# Minibinder variants against a bacterial DUF3788 family protein

The target is a DUF3788 family protein from bacteria.

Target sequence: MKSNYKQLLRNPDIQPTSDIIAEALQDANDSYIKFLNELANQDIKLEWRYYTDGKAWLGKGLYKWLGVRGGQKVTTVFWLSIWEGFFKITIYIPEKARDDLFSLPLNNTVKQMINDSKQMGNRLKFFPLVFELNSNESFEQIHILFDFKKSLK

Starting binder: SLEELHAEYEEYFEGKGLELSPVKEALWDALQDLLDEEEDEDLEAVNEPVSADSAKEAGELMDVSPERAKALNEAGEEFADRVLARRRAAR

Backbone model:
């Protein structure tokens, strides 16, 4: 579904403000605003940064927590990109946690996605789950995955 | 310290021309997870190099070229090997 669609927010001099994102997302913007409003309920803060290798602003969903030695730690829960008419959420899961996902109340579409995702790396083992969103249909599933990702440690 | 290690990681990638990449940041997160695991468990040996299919898939999901994604994955695995070898030598 992605080859004919255009990724937006590609000018490093133009911050991804709410108005710019709303223009890019069109009808998907209402779902995007709902997605953002629900992040606070999960203690996830969104931060934006421009990346030169993909020439686009990307969002990072950050969860801050205190390690056992008292130091502040940060987990990147998800990555966010803005496309013409939809937004894309990518969640990286450690490979050792793949089987644990199947004990969660996930629907069959997401379970198939987990089965189909291929491990990246040999020592740094992880796999991606990717959601392309123009509605709130998948939000419950995504929130379950966010909570799971936050619980890893 | 973790701050010193992160600075070393960033310098390693910069020396390879691989800075300012979301793949590099995802690999850093995976490295932290690996190192936290090693504090609680025995170290695992690296079995195989990063496959071309894994690097291509990462590039497509992060909108980077397959060649750049492969280089990033290889650099991350090389750096992880160096850090784990250093930790084994310090035991």
């Amino acid at each position: 579904m992605k080859s004919n669609y255009k990724q937006l927010l590609r000018n490093p001099d133009i911050q991804p403000t709410s108005d710019i994102i709303a223009e890019a997302l069109q009808d998907a913007n209402d779902s995007y605003i709902k997605f953002l409003n629900e992040l606070a309920n999960q203690d996830i803060k969104l931060e934006w940064r421009y990346y030169t290798d993909g020439k686009a602003w990307l969002g990072k969903g950050l969860y801050k927590w205190l390690g056992v030695r008292g130091g502040q730690k940060v987990t990147t829960v998800f990555w966010l990109s803005i496309w013409e008419g939809f937004f894309k959420i990518t969640i990286y899961i450690p490979e050792k946690a793949r089987d644990d996902l199947f004990s969660l109340p996930l629907n069959n579409t997401v379970k198939q996605m987990i089965n189909d995702s291929k491990q990246m790396g040999n020592r740094l083992k992880f796999f991606p789950l990717v959601f392309e969103l123009n509605s709130n249909e998948s939000f419950e599933q995504i929130h379950i995955l966010f909570d799971f990702k936050k619980s890893l440690k | 310290s973790l701050e010193e290690l992160h600075a070393e990681y960033e310098e390693y990638f910069e020396g390879k021309g691989l800075e300012l990449s979301p793949v590099k940041e995802a690999l850093w997160d995976a490295l932290q997870d690996l190192l936290d695991e090693e504090e609680d468990e025995d170290l695992e040996a690296v079995n195989e190099p990063v496959s071309a299919d894994s690097a291509k898939e990462a590039g497509e999901l992060m909108d980077v070229s397959p060649e750049r994604a492969k280089a990033l994955n290889e650099a991350g695995e090389e750096f992880a090997d160096r850090v784990l070898a250093r930790r084994r030598a310090a035991r």

All structures and binding outcomes here are computed predictions, not laboratory measurements.

## Round 1: A58F

Binder A58, in helix 3, only grazes target M120. How does A58F affect the thermodynamic favourability of binding?

Prediction: It goes up. F58 packs against target Y92, M120 and F126, and binder L61 reaches M120, although binder A26 loses Y92. The ring probably fills a hydrophobic space that alanine leaves open. This variant becomes the parent, the best design so far, on which further swaps are made.

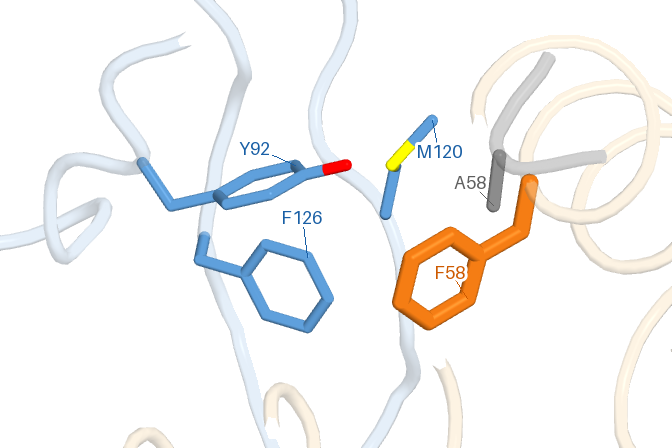
A58F, with the old side chain in gray, the new one in orange, and target Y92, M120 and F126 in blue. The close-ups each come from a single predicted structure, whose polar contacts are dashed; the text follows the consensus of the predictions, so the two can differ.

## Round 2: E25D

Binder E25, in helix 2, forms salt bridges with target R49 and K60, hydrogen-bonds to Y51 and rests against Y51 and W79. Is the E25D version a better binder than the parent?

Prediction: No, they are on par. The shorter acid loses K60 but keeps the other contacts, which suggests that this salt bridge is dispensable. The parent keeps E25.

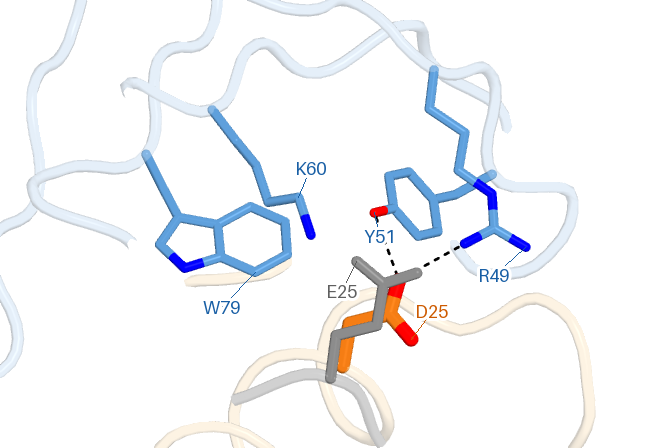
E25D beside target R49, Y51, K60 and W79.

## Round 3: E57F

Binder E57, in helix 3, lies against target M120. Does E57F undermine what the parent already does well?

Prediction: No, it keeps pace. F57 touches target M120 and P128, while binder L20 loses its backbone hydrogen bonding to target T52. The gain and loss may cancel, and E57 stays.

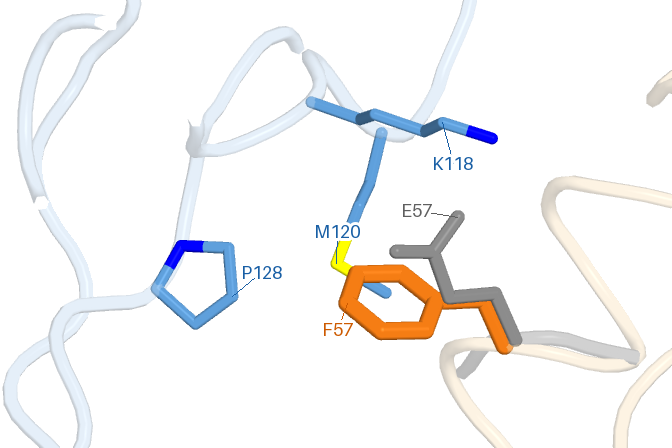
E57F with target K118, M120 and P128.

## Round 4: E77D

Binder E77, in helix 4, hydrogen-bonds to the backbone of target N122, R123 and L124 and packs against N122 and R123. Does E77D do anything to binding at all?

Prediction: Not really, it looks neutral. D77 bonds and packs only with R123, and binder L61 picks up target Y92. A shorter acid may be enough to hold this target loop. The swap is not kept.

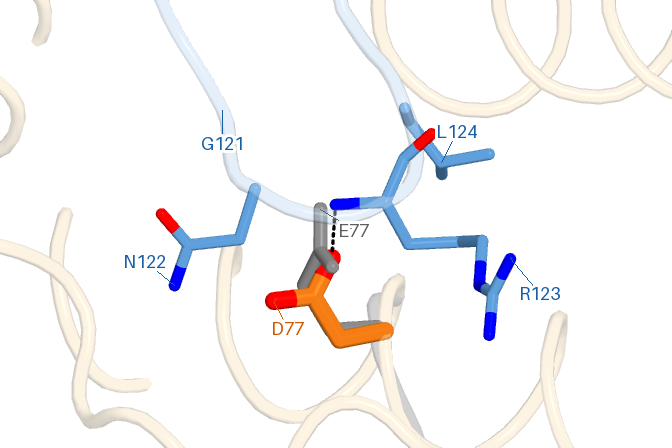
E77D next to target G121, N122, R123 and L124.

## Round 5: F58V

Binder F58, in helix 3, sits against target Y92, M120 and F126. Can you tell me whether F58V improves or worsens binding?

Prediction: It worsens modelled binding greatly, and no reliable bound arrangement emerges. Like alanine, valine is probably too short to span this patch, and its branching near the backbone also suits a helix less well. F58 stays.

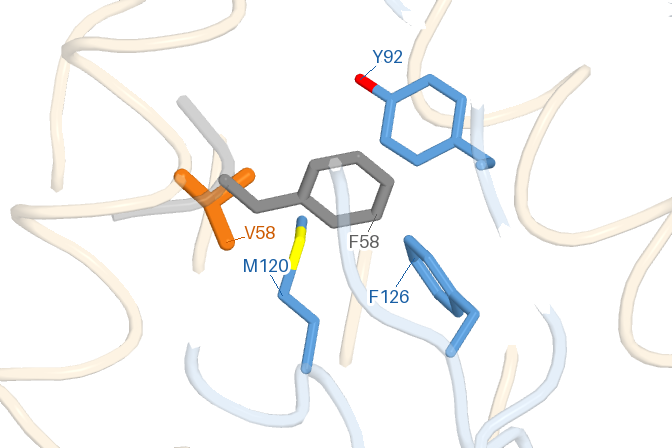
F58V with target Y92, M120 and F126.

## Round 6: P22F

Binder P22, in helix 2, nestles against target Y51, L58 and W79. What does P22F do to the favourability of binding?

Prediction: It goes down. F22 keeps those partners and adds packing and a backbone hydrogen bond to target D53, while binder E57 reaches target K118. However, binder R68 loses its salt bridge to D53, and binder E44 its backbone hydrogen bond to target R123. The larger ring may shift how the binder sits, and P22 is retained.

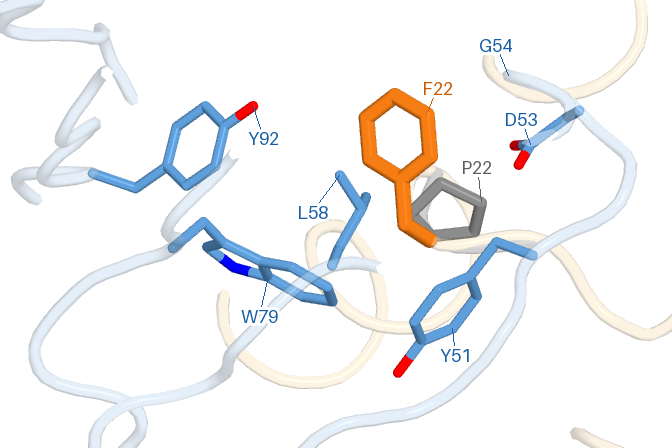
P22F among target Y51, D53, L58 and W79.

## Round 7: G76P

Binder G76, in helix 4, makes only faint contact with target L124. Could you check whether the G76P version is a better binder than the parent?

Prediction: No, it is expected to be far poorer, and the binder cannot be placed on the target with confidence. Proline lacks the backbone NH needed for helical hydrogen bonding, so it probably distorts helix 4. The swap is dropped.

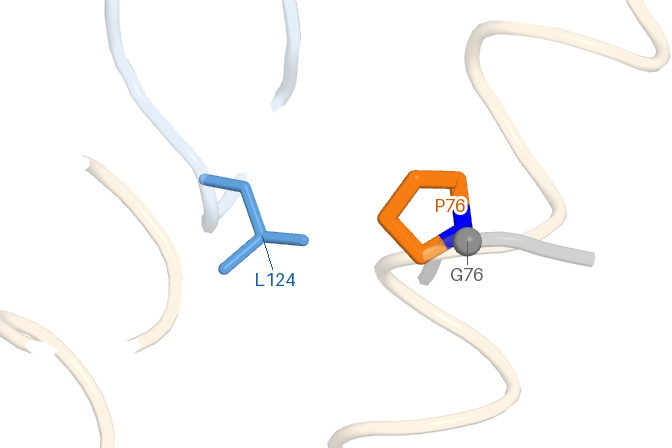
G76P near target L124.

## Round 8: G76L

In the parent, helix 4 still has G76 just brushing target L124. Does G76L undermine the parent's hold on the target?

Prediction: Yes, it severely undermines modelled binding. L76 packs against L124, binder L20 gains target R49, and binder A26 gains target W79 and Y92. Yet L20 loses its backbone hydrogen bonding to target T52, and binder S21 its packing with target D53. A side chain here may force the binder to settle differently. G76 stays.

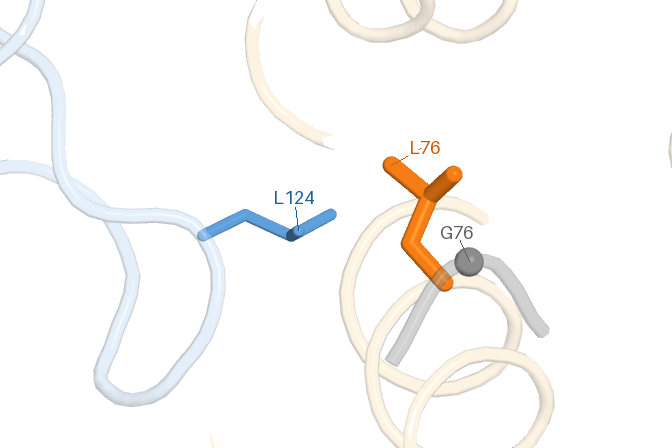
G76L beside target L124.

## Round 9: M62D

Binder M62, in helix 3, leans on target W79 and Y92. Does M62D make any difference to binding?

Prediction: Yes, it greatly weakens predicted binding, leaving no trustworthy model of the complex. Aspartate likely pays heavily for burying its charge against aromatic rings that suit a flexible, nonpolar methionine. The parent keeps M62.

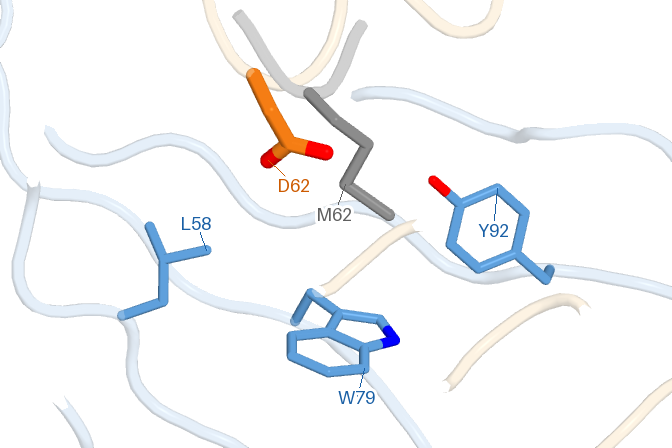
M62D with target L58, W79 and Y92.

## Round 10: D29T

Binder D29, in helix 2, hydrogen-bonds to target T76. Does D29T improve or worsen binding?

Prediction: It worsens computed binding sharply, and the binder's position becomes uncertain. Threonine may fail to reproduce the carboxylate's hydrogen bond and is less comfortable in a helix, but no dependable structure confirms either explanation. D29 stays.

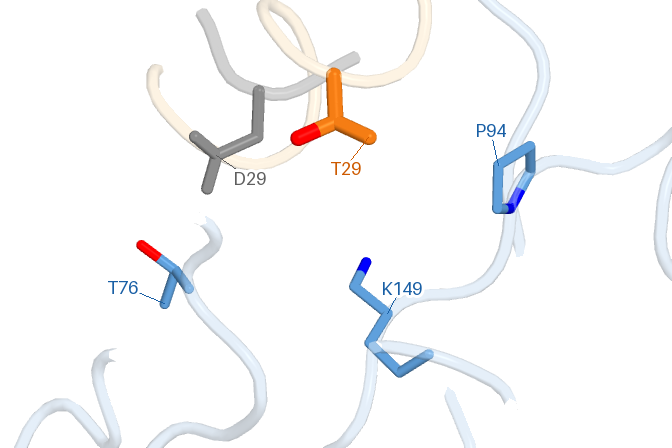
D29T with target T76, P94 and K149.

## Round 11: V50H

Binder V50, in a loop, lightly touches target N122. How is the favourability of binding affected by V50H?

Prediction: It goes down. H50 finds no lasting partner on the target, and binder E48 and P49 lose their backbone hydrogen bonds to N122. Valine may help shape the loop so that its neighbours can make those bonds. V50 is retained.

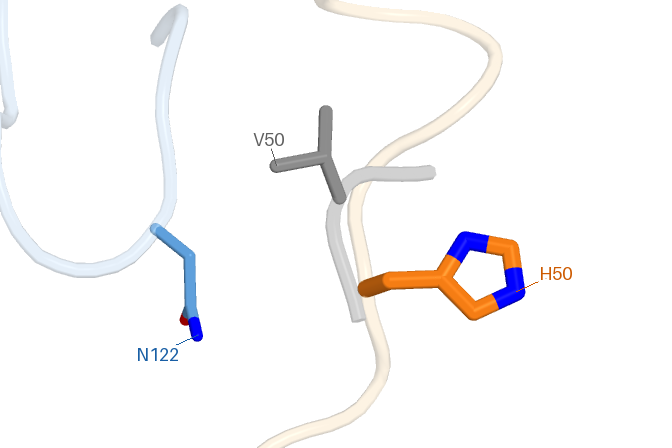
V50H near target N122.

## Round 12: L34I

Binder L34, in helix 2, rests on target R123 and L124. Is the L34I version a better binder than the parent?

Prediction: No, the two come out level. Isoleucine meets the same residues, so this spot seems to accept either branching of a similarly sized hydrophobic side chain. The parent is unchanged.

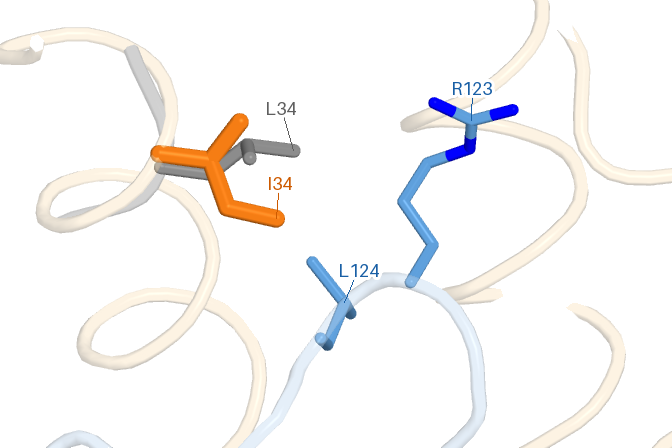
L34I beside target R123 and L124.

## Round 13: L84I

Binder L84, in helix 4, packs against target R123. Does L84I undermine what the parent does well?

Prediction: No, it holds its own. I84 still meets R123, probably because either isomer can lie along the nonpolar part of the arginine. L84 stays.

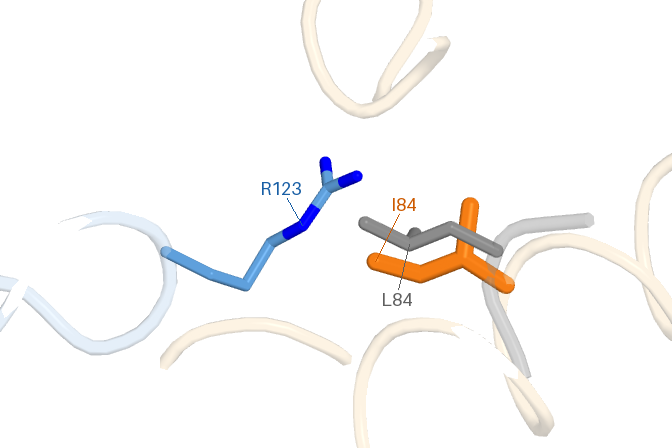
L84I next to target R123.

## Round 14: G76Y

Binder G76, in helix 4, scarcely reaches target L124. Does G76Y do anything to binding?

Prediction: Yes, it weakens modelled binding. Y76 contacts L124 and binder L61 gains target Y92, but binder L27 loses target L124 and F126, and binder A30 loses F126. Binder K24 also comes near the like-charged target R49. Added bulk again seems to disturb the fit elsewhere, though size is not the whole story, since tyrosine costs less than leucine. G76 stays.

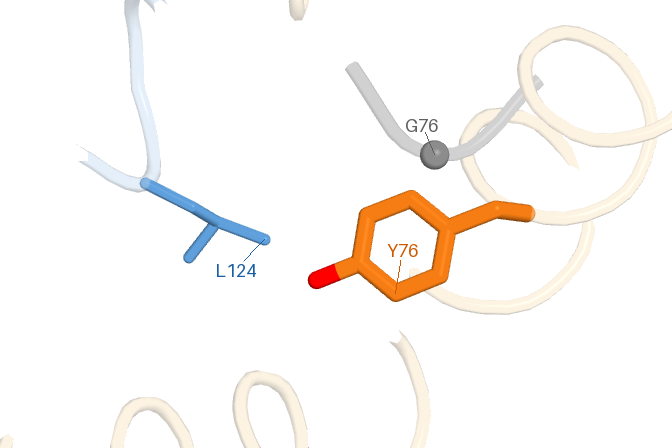
G76Y with target L124.

## Round 15: D63G

Binder D63, in the loop after helix 3, forms a salt bridge with target R10 and lies against target G54. Can you tell me whether D63G improves or worsens binding?

Prediction: It improves predicted binding greatly. G63 gives up the salt bridge and only skims G54. Binder P22 gains target D53, while binder L20 loses a backbone hydrogen bond to target T52. These contacts do not explain so large a gain, though glycine may let the loop turn with less strain. The parent is now A58F+D63G.

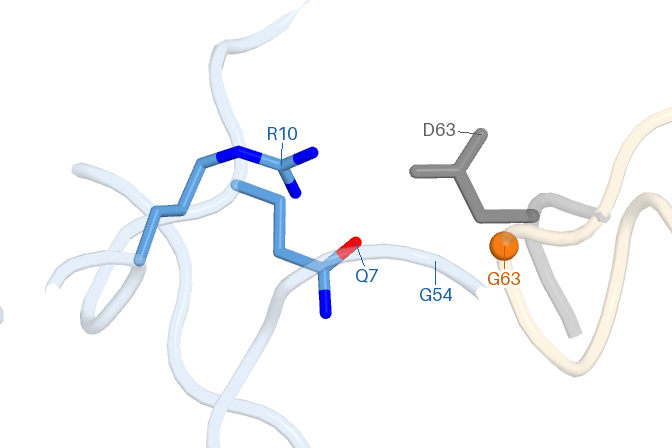
D63G with target Q7, R10 and G54.

## Round 16: V64R

Binder V64, in the same loop, sits against target D53. How does V64R affect the thermodynamic favourability of binding?

Prediction: It goes down steeply. R64 forms a salt bridge with D53 and packs against D53 and G54, and binder A26, A30 and L61 gain target Y92, L124 and V130, respectively. However, binder P22 loses D53, and binder E44 and P49 lose backbone hydrogen bonds to target R123 and N122. The long arginine may displace the binder or compete with binder R68 for D53. V64 stays.

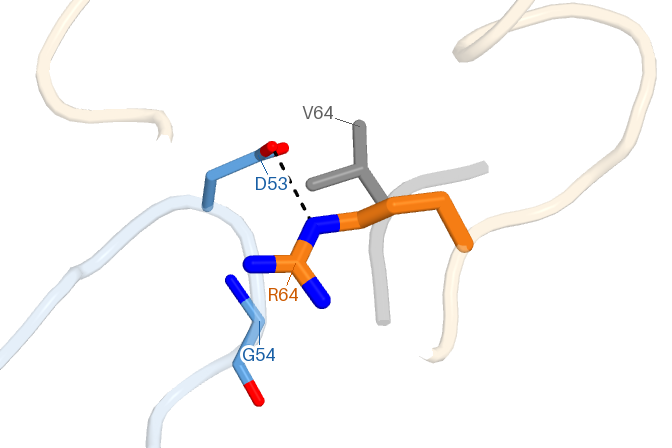
V64R beside target D53 and G54.

## Round 17: N73M

Binder N73, in helix 4, has no consistent contact with the target. Could you check whether the N73M version is a better binder than the parent?

Prediction: Yes, it is expected to be the better binder. M73 only brushes target M120 and G121, too little to explain the result clearly. Methionine may offer a more nonpolar setting near M120 or improve the binder's own packing. The swap is kept.

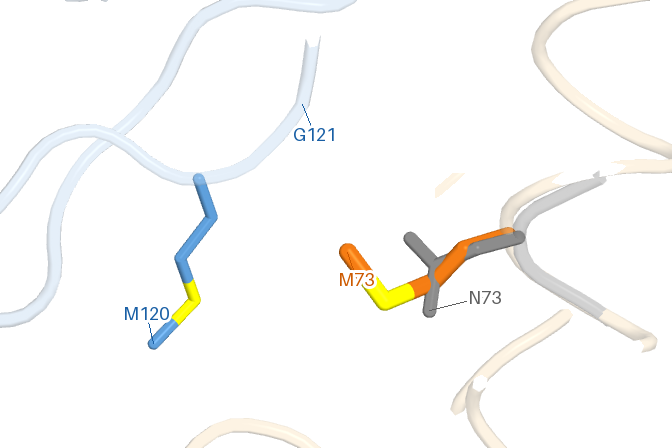
N73M near target M120 and G121.

## The best design: A58F+D63G+N73M

With these swaps, the design is predicted to bind far better than the start, and its interface is modelled with confidence.

Final binder: SLEELHAEYEEYFEGKGLELSPVKEALWDALQDLLDEEEDEDLEAVNEPVSADSAKEFGELMGVSPERAKALMEAGEEFADRVLARRRAAR

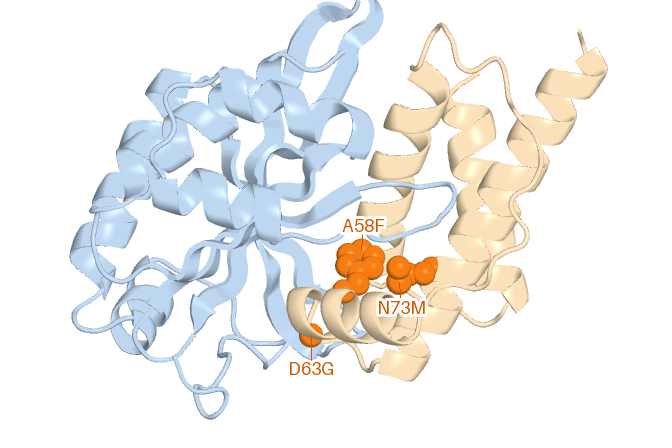
The whole final complex, with the target in pale blue, the binder in pale orange and the side chains that differ from the start as orange spheres.

## What does this target want from a binder?

The predictions favour nonpolar cover for the target's aromatic surface. Binder position 58 does best with phenylalanine against target Y92, M120 and F126, position 62 with methionine against W79 and Y92, and position 22 with compact proline against Y51, L58 and W79.

Around this core, they favour acids: binder D29 at target T76, position 25 at target R49, and position 77 at the backbone around target R123. Either aspartate or glutamate serves at 25 and 77. Leucine and isoleucine are interchangeable at binder 34 and 84, and 57 tolerates phenylalanine.

Binder positions with little direct contact matter too, with glycine favoured at 63 and 76, valine at 50 and methionine at 73. The predictions argue against small side chains at 58, aspartate at 62, threonine at 29, phenylalanine at 22, histidine at 50, proline or bulk at 76, and arginine in place of V64. A new local contact, even a salt bridge, can come with weaker predicted binding when contacts elsewhere are lost.